# Reshaping a nanobody against steroid Delta-isomerase

The target, a bacterial steroid Delta-isomerase: MPDPVRMEAAVHEYVAAFADGSPERVAALFAEDATVEDPVGTPPHVGREAILVFYAESMKTGAKLTLEGPVRLTADHAVFPFSVHLHWEGSDKRVDVIDTFRFNENNQIIEMRAYFGPLNMHGFA

The starting nanobody: QLQLVESGGGLVQAGGSMRLSCAASRNIEYYLVGWHRQAPGKQRELVAKIFFDSTGYADSVKGRFTISRDNTKNTVYLQMNSLKVEDTAVYYCAAKSIFGGPRYWGQGTQVTVSS

A model of the two together, with the target as the first chain:
């Protein structure tokens, strides 16, 4: 069973890694064979190498994350609401997202899913 | 994996019209979708792009080409009017999420404009 204190700390580290612009810090949270589906319904990124590339590209927008409420914890999931603030094509954008992290027994993320749709995207029109 | 399949290319006389379609295997609402073209001996160039309701065009096609989408069919269209011999190229559909990840390409469709 993963440790709920470590699961919550991983969420704060995820947010801090974006503030630092460090995709390596994000990738380090994941298991070697982990997946990232962002948003849900798009092809997942499979394995730590692909995950590193994804977050490196995503951070080129200058994306910063703001937690919008408490982290919810289960036996092996952390679920949290946050907003993404980014600069794209000359103007500021915001996306309102819920992420789920599922953890393995070594307190690493094995599955990440991001929940948002077009109505959660602001400034893109 | 996101798959893109172009269709609608072929032979057309100068001054004619043609509509290209780009069908996606998944929802493409979150993707910046573009039509690119590559003429013989030339570099591939962006022709038109669409993201939600925002569109953009290369100067060489403004007023003649229109990009649009139908999210219920996961399809993006390129309406090409007043075609010129210079529009002869292989046309490619491409999609990339603004949040990161790979750019996906279709296999291309040939458009040939004859005088």
């Amino acid at each position: 069973m993963p440790d709920p204190v470590r699961m919550e700390a991983a969420v704060h580290e995820y947010v801090a890694a974006f503030a630092d612009g460090s995709p390596e810090r994000v990738a380090a949270l994941f298991a070697e064979d982990a997946t990232v589906e962002d948003p849900v319904g798009t092809p997942p990124h499979v394995g730590r190498e692909a995950i590193l590339v994804f977050y490196a590209e995503s951070m080129k927008t200058g994306a910063k994350l703001t937690l919008e409420g408490p982290v919810r914890l289960t036996a092996d999931h952390a679920v949290f609401p946050f907003s993404v603030h980014l600069h794209w094509e000359g103007s500021d954008k915001r996306v309102d997202v819920i992420d789920t992290f599922r953890f393995n027994e070594n307190n690493q993320i094995i599955e990440m899913r991001a929940y948002f749709g077009p109505l959660n995207m602001h400034g893109f029109a | 994996q996101l798959q893109l399949v172009e269709s609608g290319g072929g032979l057309v006389q100068a001054g004619g019209s043609m509509r290209l379609s780009c069908a996606a295997s998944r929802n493409i609402e979150y993707y910046l979708v573009g039509w690119h073209r590559q003429a013989p001996g030339k570099q591939r160039e962006l022709v038109a792009k669409i993201f939600f309701d925002s569109t953009g065009y290369a100067d060489s096609v403004k007023g003649r080409f229109t990009i649009s989408r139908d999210n219920t069919k996961n399809t993006v269209y390129l309406q090409m009017n007043s075609l010129k011999v210079e529009d002869t190229a292989v046309y490619y559909c491409a999609a990339k999420s603004i949040f990161g990840g790979p750019r996906y390409w279709g296999q291309g469709t040939q458009v040939t404009v004859s005088s």

The site combines hydrophobic target residues, including W88, V95, F116, P118, M121 and F124, with the acidic E57 and E89. The binder meets the hydrophobic ones through Y30 in CDR1, F51 and F52 in CDR2, and I98 and F99 in CDR3. Its K49 and K96 form salt bridges with target E89 and E57, respectively.

All structures and binding changes here are computed predictions, not laboratory observations. Numbering is sequential along each chain and follows no antibody scheme. Each round makes substitutions in the working design, the best binder so far, and is compared with it.

## Round 1: G101V

What happens when G101 in CDR3 becomes valine?

Prediction: Predicted binding is essentially unchanged, and the substitution is not kept. Binder G101 hydrogen-bonds to target E57 through its backbone, which valine could also do. The variant cannot be placed reliably, so whether the bond survives is unknown.

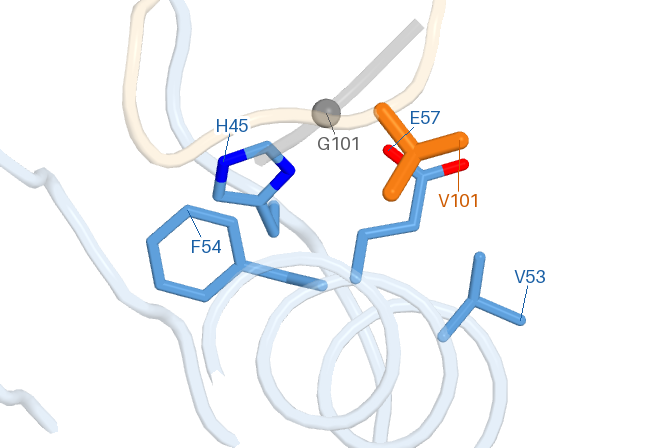
G101V laid onto the earlier design's pose near target H45, V53, F54 and E57, with the old side chain gray, the new one orange and target residues blue. Only one of the repeated predictions is pictured each time, with dashes for its possible hydrogen bonds; some don't hold up in repeat predictions, and the text doesn't count them.

## Round 2: G100N

How does asparagine fare at the neighboring glycine?

Prediction: Predicted affinity decreases, so G100 stays. This glycine grazes target F54, E57 and S58. A side chain may crowd that helix or restrict the loop's shape, though the variant's pose is uncertain.

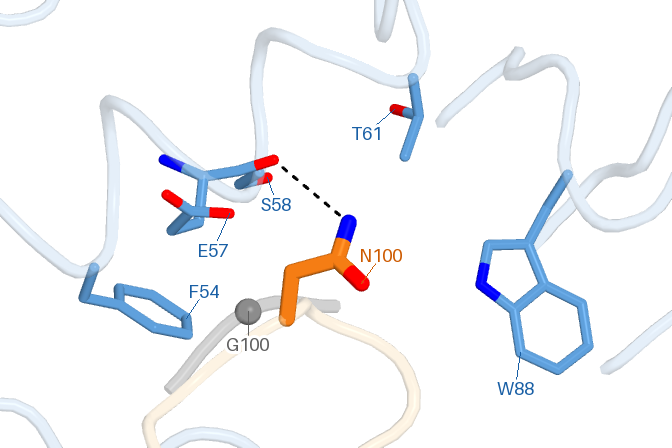
G100N with target F54, E57, S58, T61 and W88.

## Round 3: F52Y, G100K, G101D

What follows from adding a hydroxyl to F52 and charges at both glycine positions?

Prediction: Predicted binding is reduced, and nothing is kept. Binder F52 rests against target P118, M121 and F124, a nonpolar patch that may not suit a hydroxyl. Aspartate at 101 could also repel target E57. Without a dependable pose, both explanations are tentative.

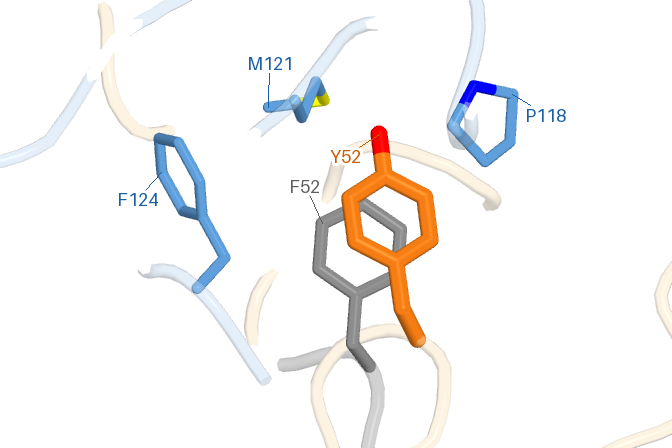
F52Y with target P118, M121 and F124.

## Round 4: F51L, K96S, S97P

What if F51 and K96 shrink while S97 becomes proline?

Prediction: The set lowers predicted affinity and is dropped. It removes the binder ring that meets target F124 and the charge that pairs with target E57. Binder S97 has no lasting contact, but proline could distort CDR3. The new contacts are unresolved.

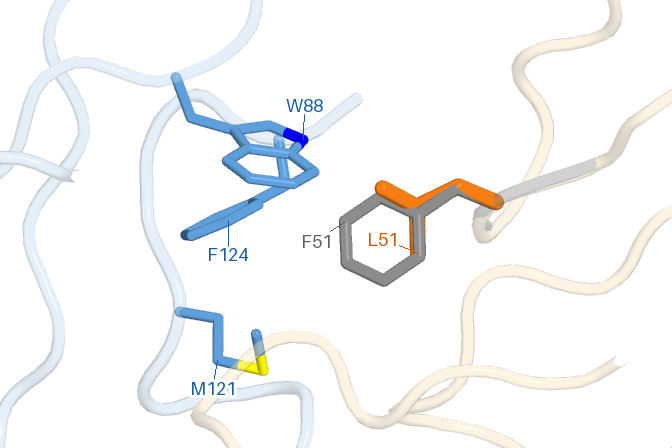
F51L laid onto the earlier design's pose, with target W88, M121 and F124.

## Round 5: Y31I

What does exchanging this CDR1 tyrosine for isoleucine do?

Prediction: Predicted affinity increases, and Y31I enters the working design. Tyrosine lies against target T42, whereas isoleucine only brushes it, so the local contact does not explain the gain.

Elsewhere, binder L2 gains a backbone hydrogen bond with target G41, binder R26 moves from target P43 to G41, and binder S54 hydrogen-bonds to target E89. Binder F99 loses contact with target M121. The smaller side chain may let the nanobody settle differently.

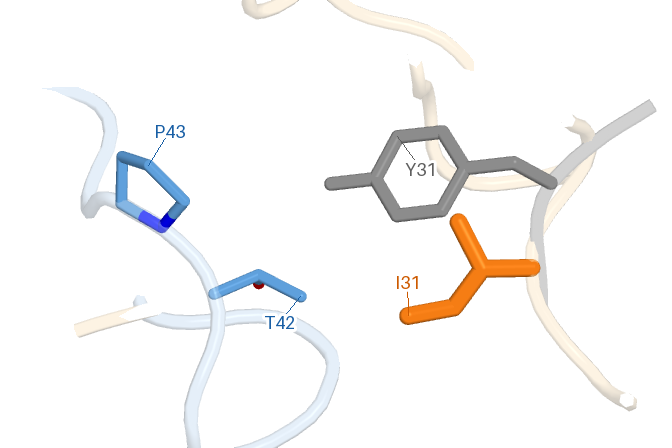
Y31I with target T42 and P43.

## Round 6: F52Y, S54P, I98L

How do tyrosine and proline in CDR2 combine with leucine in CDR3?

Prediction: They reduce predicted binding and are not retained. Proline removes the hydroxyl that binder S54 offers target E89. Binder F52 and I98 both lean on target F124, so hydrophobic fit may suffer too. No trustworthy pose emerges to distinguish these effects.

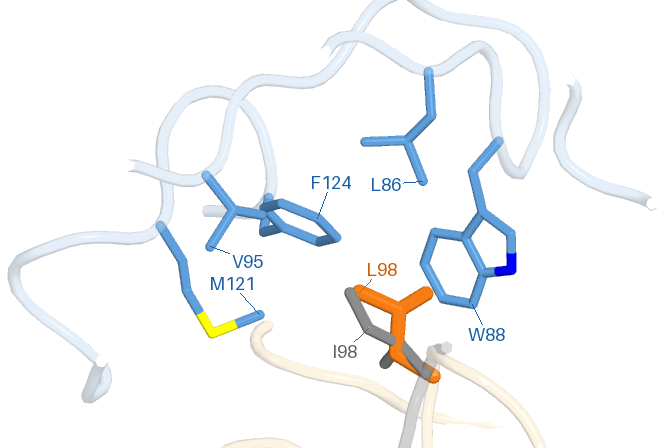
I98L with target L86, W88, V95, M121 and F124.

## Round 7: F99W

What does a larger aromatic ring do at position 99?

Prediction: Predicted affinity decreases sharply, and F99 stays. The phenylalanine sits among target F54, V84, V95 and F116, with a backbone hydrogen bond to target S58. The variant's placement is unclear, but tryptophan may fit this pocket poorly when presented by the loop as it stands.

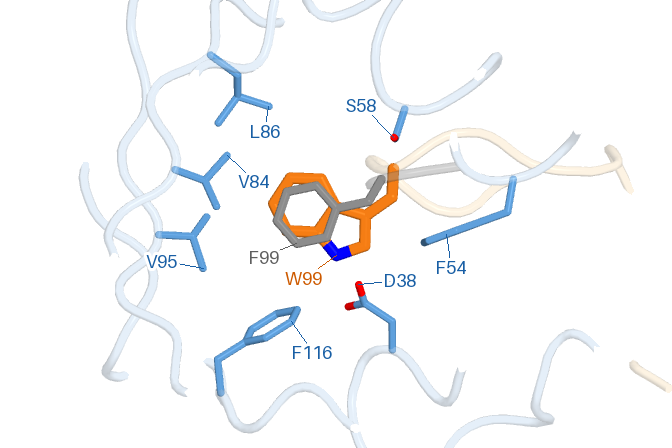
F99W with target D38, F54, S58, V84, L86, V95 and F116.

## Round 8: I98L

What does leucine at 98 do on its own?

Prediction: Predicted binding is greatly reduced, so I98 remains. Isoleucine fits against target W88 and F124. Leucine has the same size and similar hydrophobicity but branches farther from the backbone. Shape therefore seems to matter, although no reliable pose shows how.

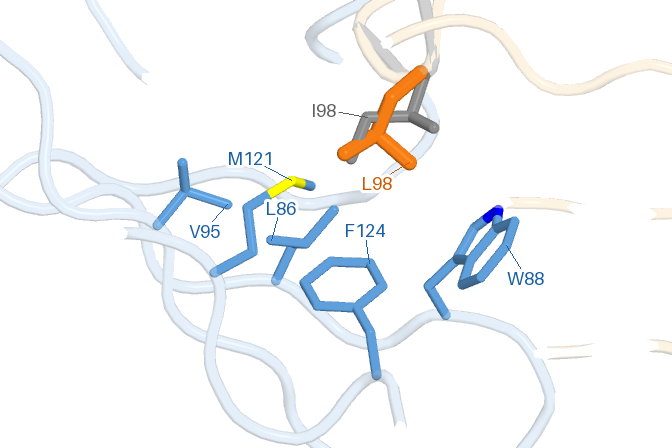
I98L with target L86, W88, V95, M121 and F124.

## Round 9: D53E, I98L, G101V

What if that leucine comes with a longer acid at 53 and valine at 101?

Prediction: Predicted affinity again falls steeply, and the set is dropped. Binder D53 only skims target A125, and G101V was neutral in round 1. The new contacts are unknown, but round 8 makes I98L the likeliest cause.

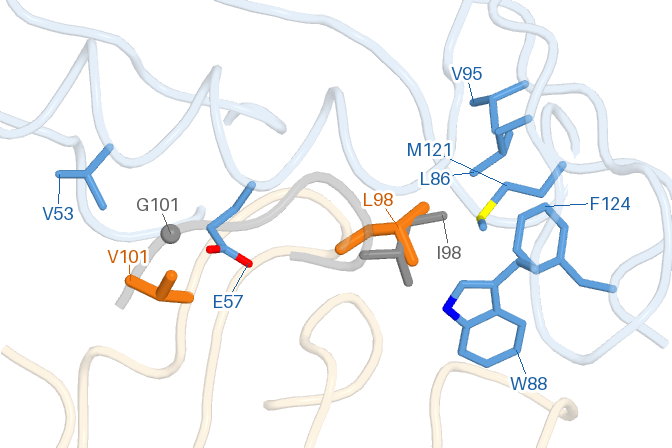
I98L and G101V with target V53, E57, L86, W88, V95, M121 and F124.

## Round 10: R26L, F51L, G100S

How does the binder respond to a substitution in each CDR?

Prediction: A large decrease in predicted affinity leaves the working design as it is. Leucine cannot reproduce binder R26's hydrogen bond to the backbone of target G41, or the flat face binder F51 offers target M121 and F124. Serine also replaces the flexible G100. With the pose uncertain, no one cause stands out.

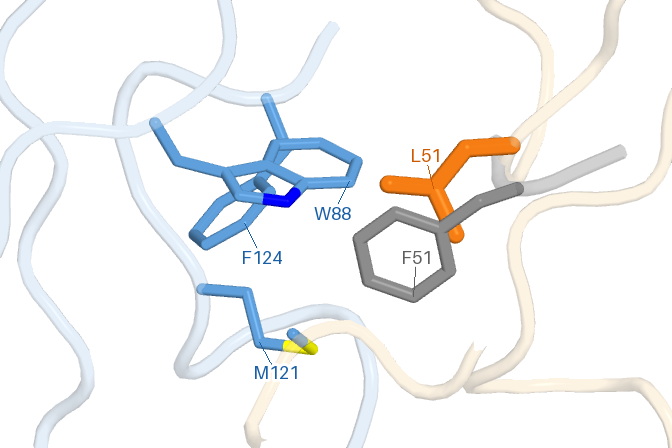
F51L with target W88, M121 and F124.

## Round 11: I31Y, F52L, G100S

What happens when tyrosine returns to 31, alongside leucine at 52 and serine at 100?

Prediction: Predicted binding is reduced, and none is kept. Binder L52 retains target P118 and M121 but loses F124 and A125, while binder S100 presses more closely on target F54. The restored Y31 finds no stable partner, and binder L2 and R26 lose the contacts with target G41 gained in round 5. Undoing Y31I probably contributes.

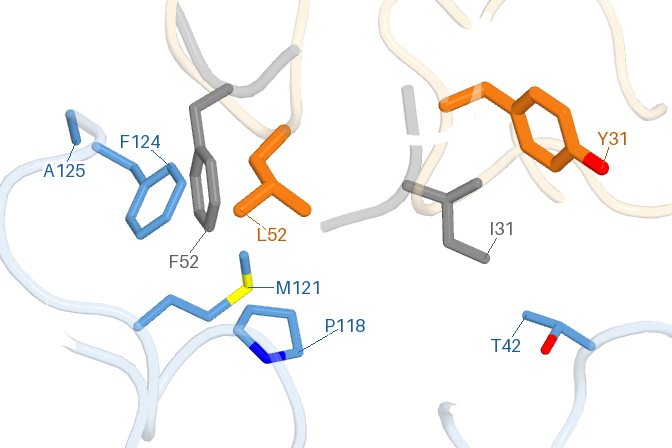
F52L and I31Y with target T42, P118, M121, F124 and A125.

## Round 12: S97Y, I98D, F99Y

What comes of an aspartate flanked by tyrosines in CDR3?

Prediction: Predicted affinity decreases greatly, and the set is discarded. Binder I98 and F99 occupy hydrophobic surroundings, where burying a charge or hydroxyl is probably costly. Tyrosine at 97 adds bulk near target D38 and P39. The variant has no well-defined pose to test these ideas against.

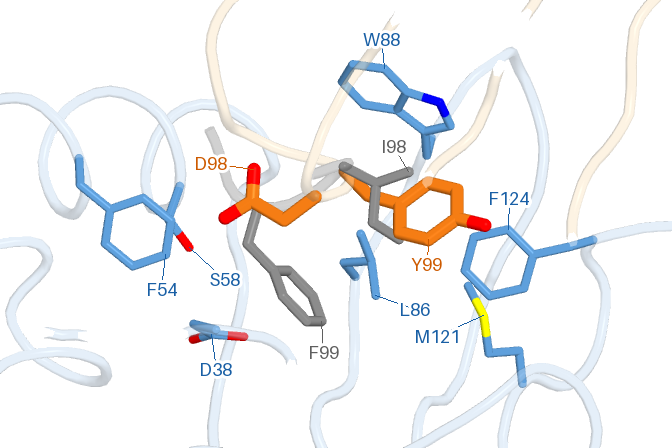
F99Y and I98D with target D38, F54, S58, L86, W88, M121 and F124.

## Round 13: F99W, G101V, P102S

How do tryptophan at 99 and valine at 101 behave with serine replacing P102?

Prediction: Predicted binding is greatly improved, and all three join the working design. Binder W99 keeps phenylalanine's contacts, adds target L86 and D38, and hydrogen-bonds to D38, presumably through its ring NH. Binder V101 retains the backbone bond to target E57 and reaches target K60 and T61. Where P102 merely grazed target H45, S102 bonds to target E57 through both backbone and side chain.

The pose shifts, bringing binder L32 against target W88 and E89 while contacts with target G41 are lost. F99W alone was strongly unfavorable and G101V alone neutral, so removing proline may free the loop to seat the larger ring. P102S is not tested alone, however, and the credit belongs to the combination.

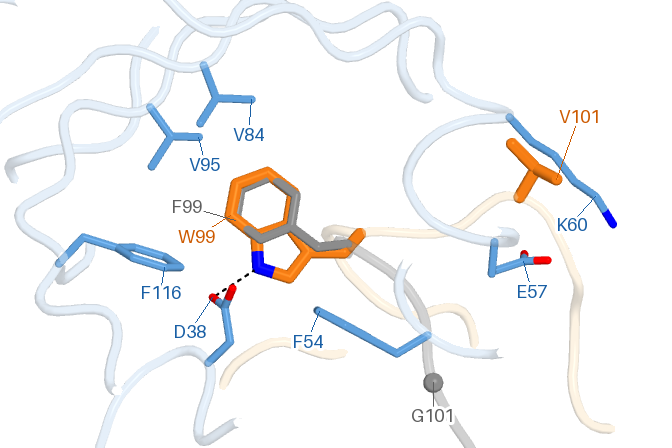
F99W and G101V with target D38, F54, E57, K60, V84, V95 and F116.

## Round 14: Y30H, F52L, V101L

What is the effect of histidine at 30 with leucines at 52 and 101?

Prediction: Predicted affinity drops sharply, so the working design stands. Binder Y30 spans target P39, T42, F116 and M121, whereas histidine reaches only P39. Binder L52 loses target M121, and binder K49 loses its salt bridge to target E89. Since L101 preserves valine's contacts, lost aromatic coverage is a more plausible cause.

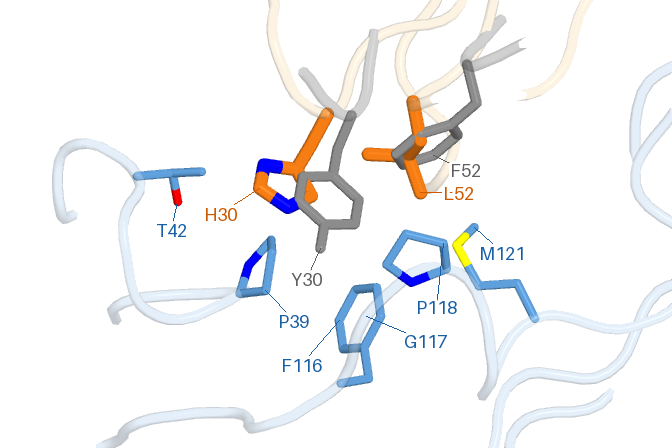
Y30H and F52L with target P39, T42, F116, G117, P118 and M121.

## Round 15: R103Y

What if this CDR3 arginine becomes tyrosine?

Prediction: Predicted affinity stays about level, and R103 is retained. Its salt bridge with target E89 gives way to a hydrogen bond from tyrosine, suggesting that a neutral donor can serve about as well here.

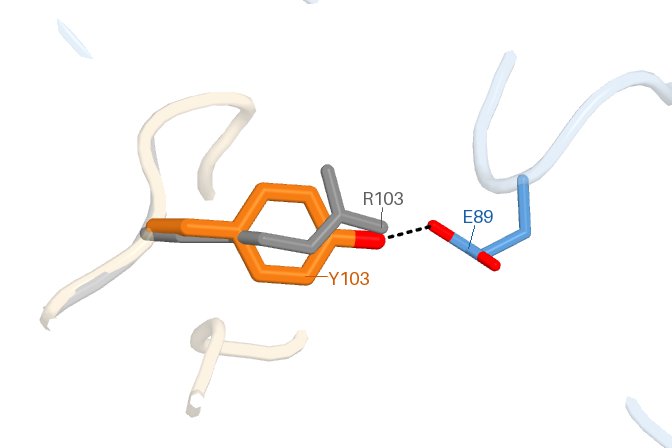
R103Y with target E89.

## Round 16: R26I, Y30F, S54D

How does a less polar CDR1 fare with an added acid in CDR2?

Prediction: Predicted binding is reduced, and the set is dropped. Binder I26 still meets target P43, while binder F30 trades target T42 for G117. Binder D54 lies more firmly against target A125. Losing the tyrosine hydroxyl or placing charge beside a nonpolar patch could be responsible, but the contacts do not settle it.

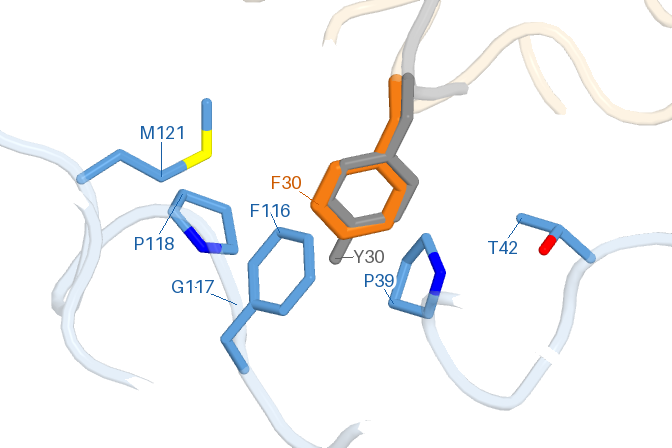
Y30F with target P39, T42, F116, G117, P118 and M121.

## Round 17: N27I, V101H, S102H

What do isoleucine at 27 and histidines at 101 and 102 bring?

Prediction: Predicted affinity decreases, and none is carried forward. Binder I27 loses asparagine's contact with target P43, H101 loses target T61, and H102 keeps only the backbone bond to target E57. Binder W99 also loses its backbone bond to target S58, and binder K49 its salt bridge to target E89. The bulkier histidines may unsettle CDR3.

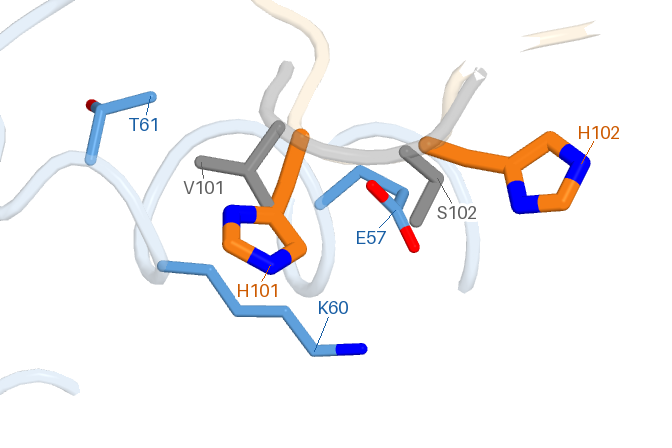
V101H and S102H with target E57, K60 and T61.

## The resulting design

The best design comes from round 13. It carries Y31I, F99W, G101V and P102S, with a confidently modelled interface and predicted binding greatly improved over the start.

Its sequence: QLQLVESGGGLVQAGGSMRLSCAASRNIEYILVGWHRQAPGKQRELVAKIFFDSTGYADSVKGRFTISRDNTKNTVYLQMNSLKVEDTAVYYCAAKSIWGVSRYWGQGTQVTVSS

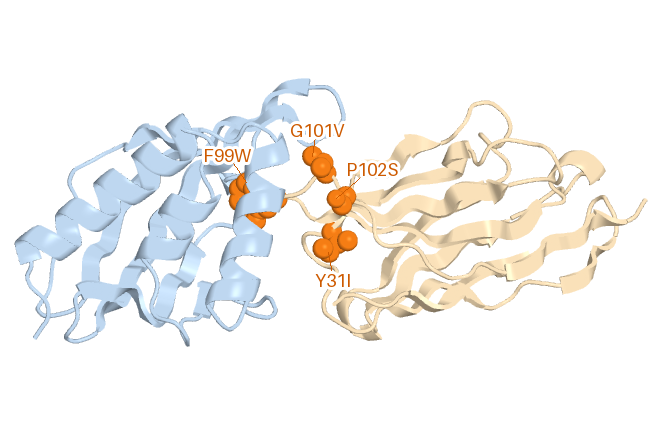
The whole final complex, with the target pale blue, the binder pale orange and side chains that differ from the start as orange spheres.

## What this target wants from a binder

The predictions favor a hydrophobic CDR3 anchor supported by hydrogen bonds. Binder W99 fills the pocket of target F54, V84, L86, V95 and F116 and bonds to D38, but it is favored only alongside V101 and S102, which engage the helix bearing target E57. Position 98 appears to need isoleucine's shape, and glycine remains preferred at 100.

Around this anchor, the predictions favor aromatic binder residues at 30, 51 and 52, covering target M121 and its neighbors, and isoleucine over tyrosine at 31. Binder K49, K96 and R103 supply positive charge to target E89, although tyrosine is tolerated at 103.

They argue most directly against leucine at 98, asparagine at 100 and tryptophan at 99 in an otherwise unchanged loop. On the weaker evidence of combined substitutions, they also discourage shrinking the aromatic residues, putting charge at 98, 100 or 101, and placing histidines at 101 and 102.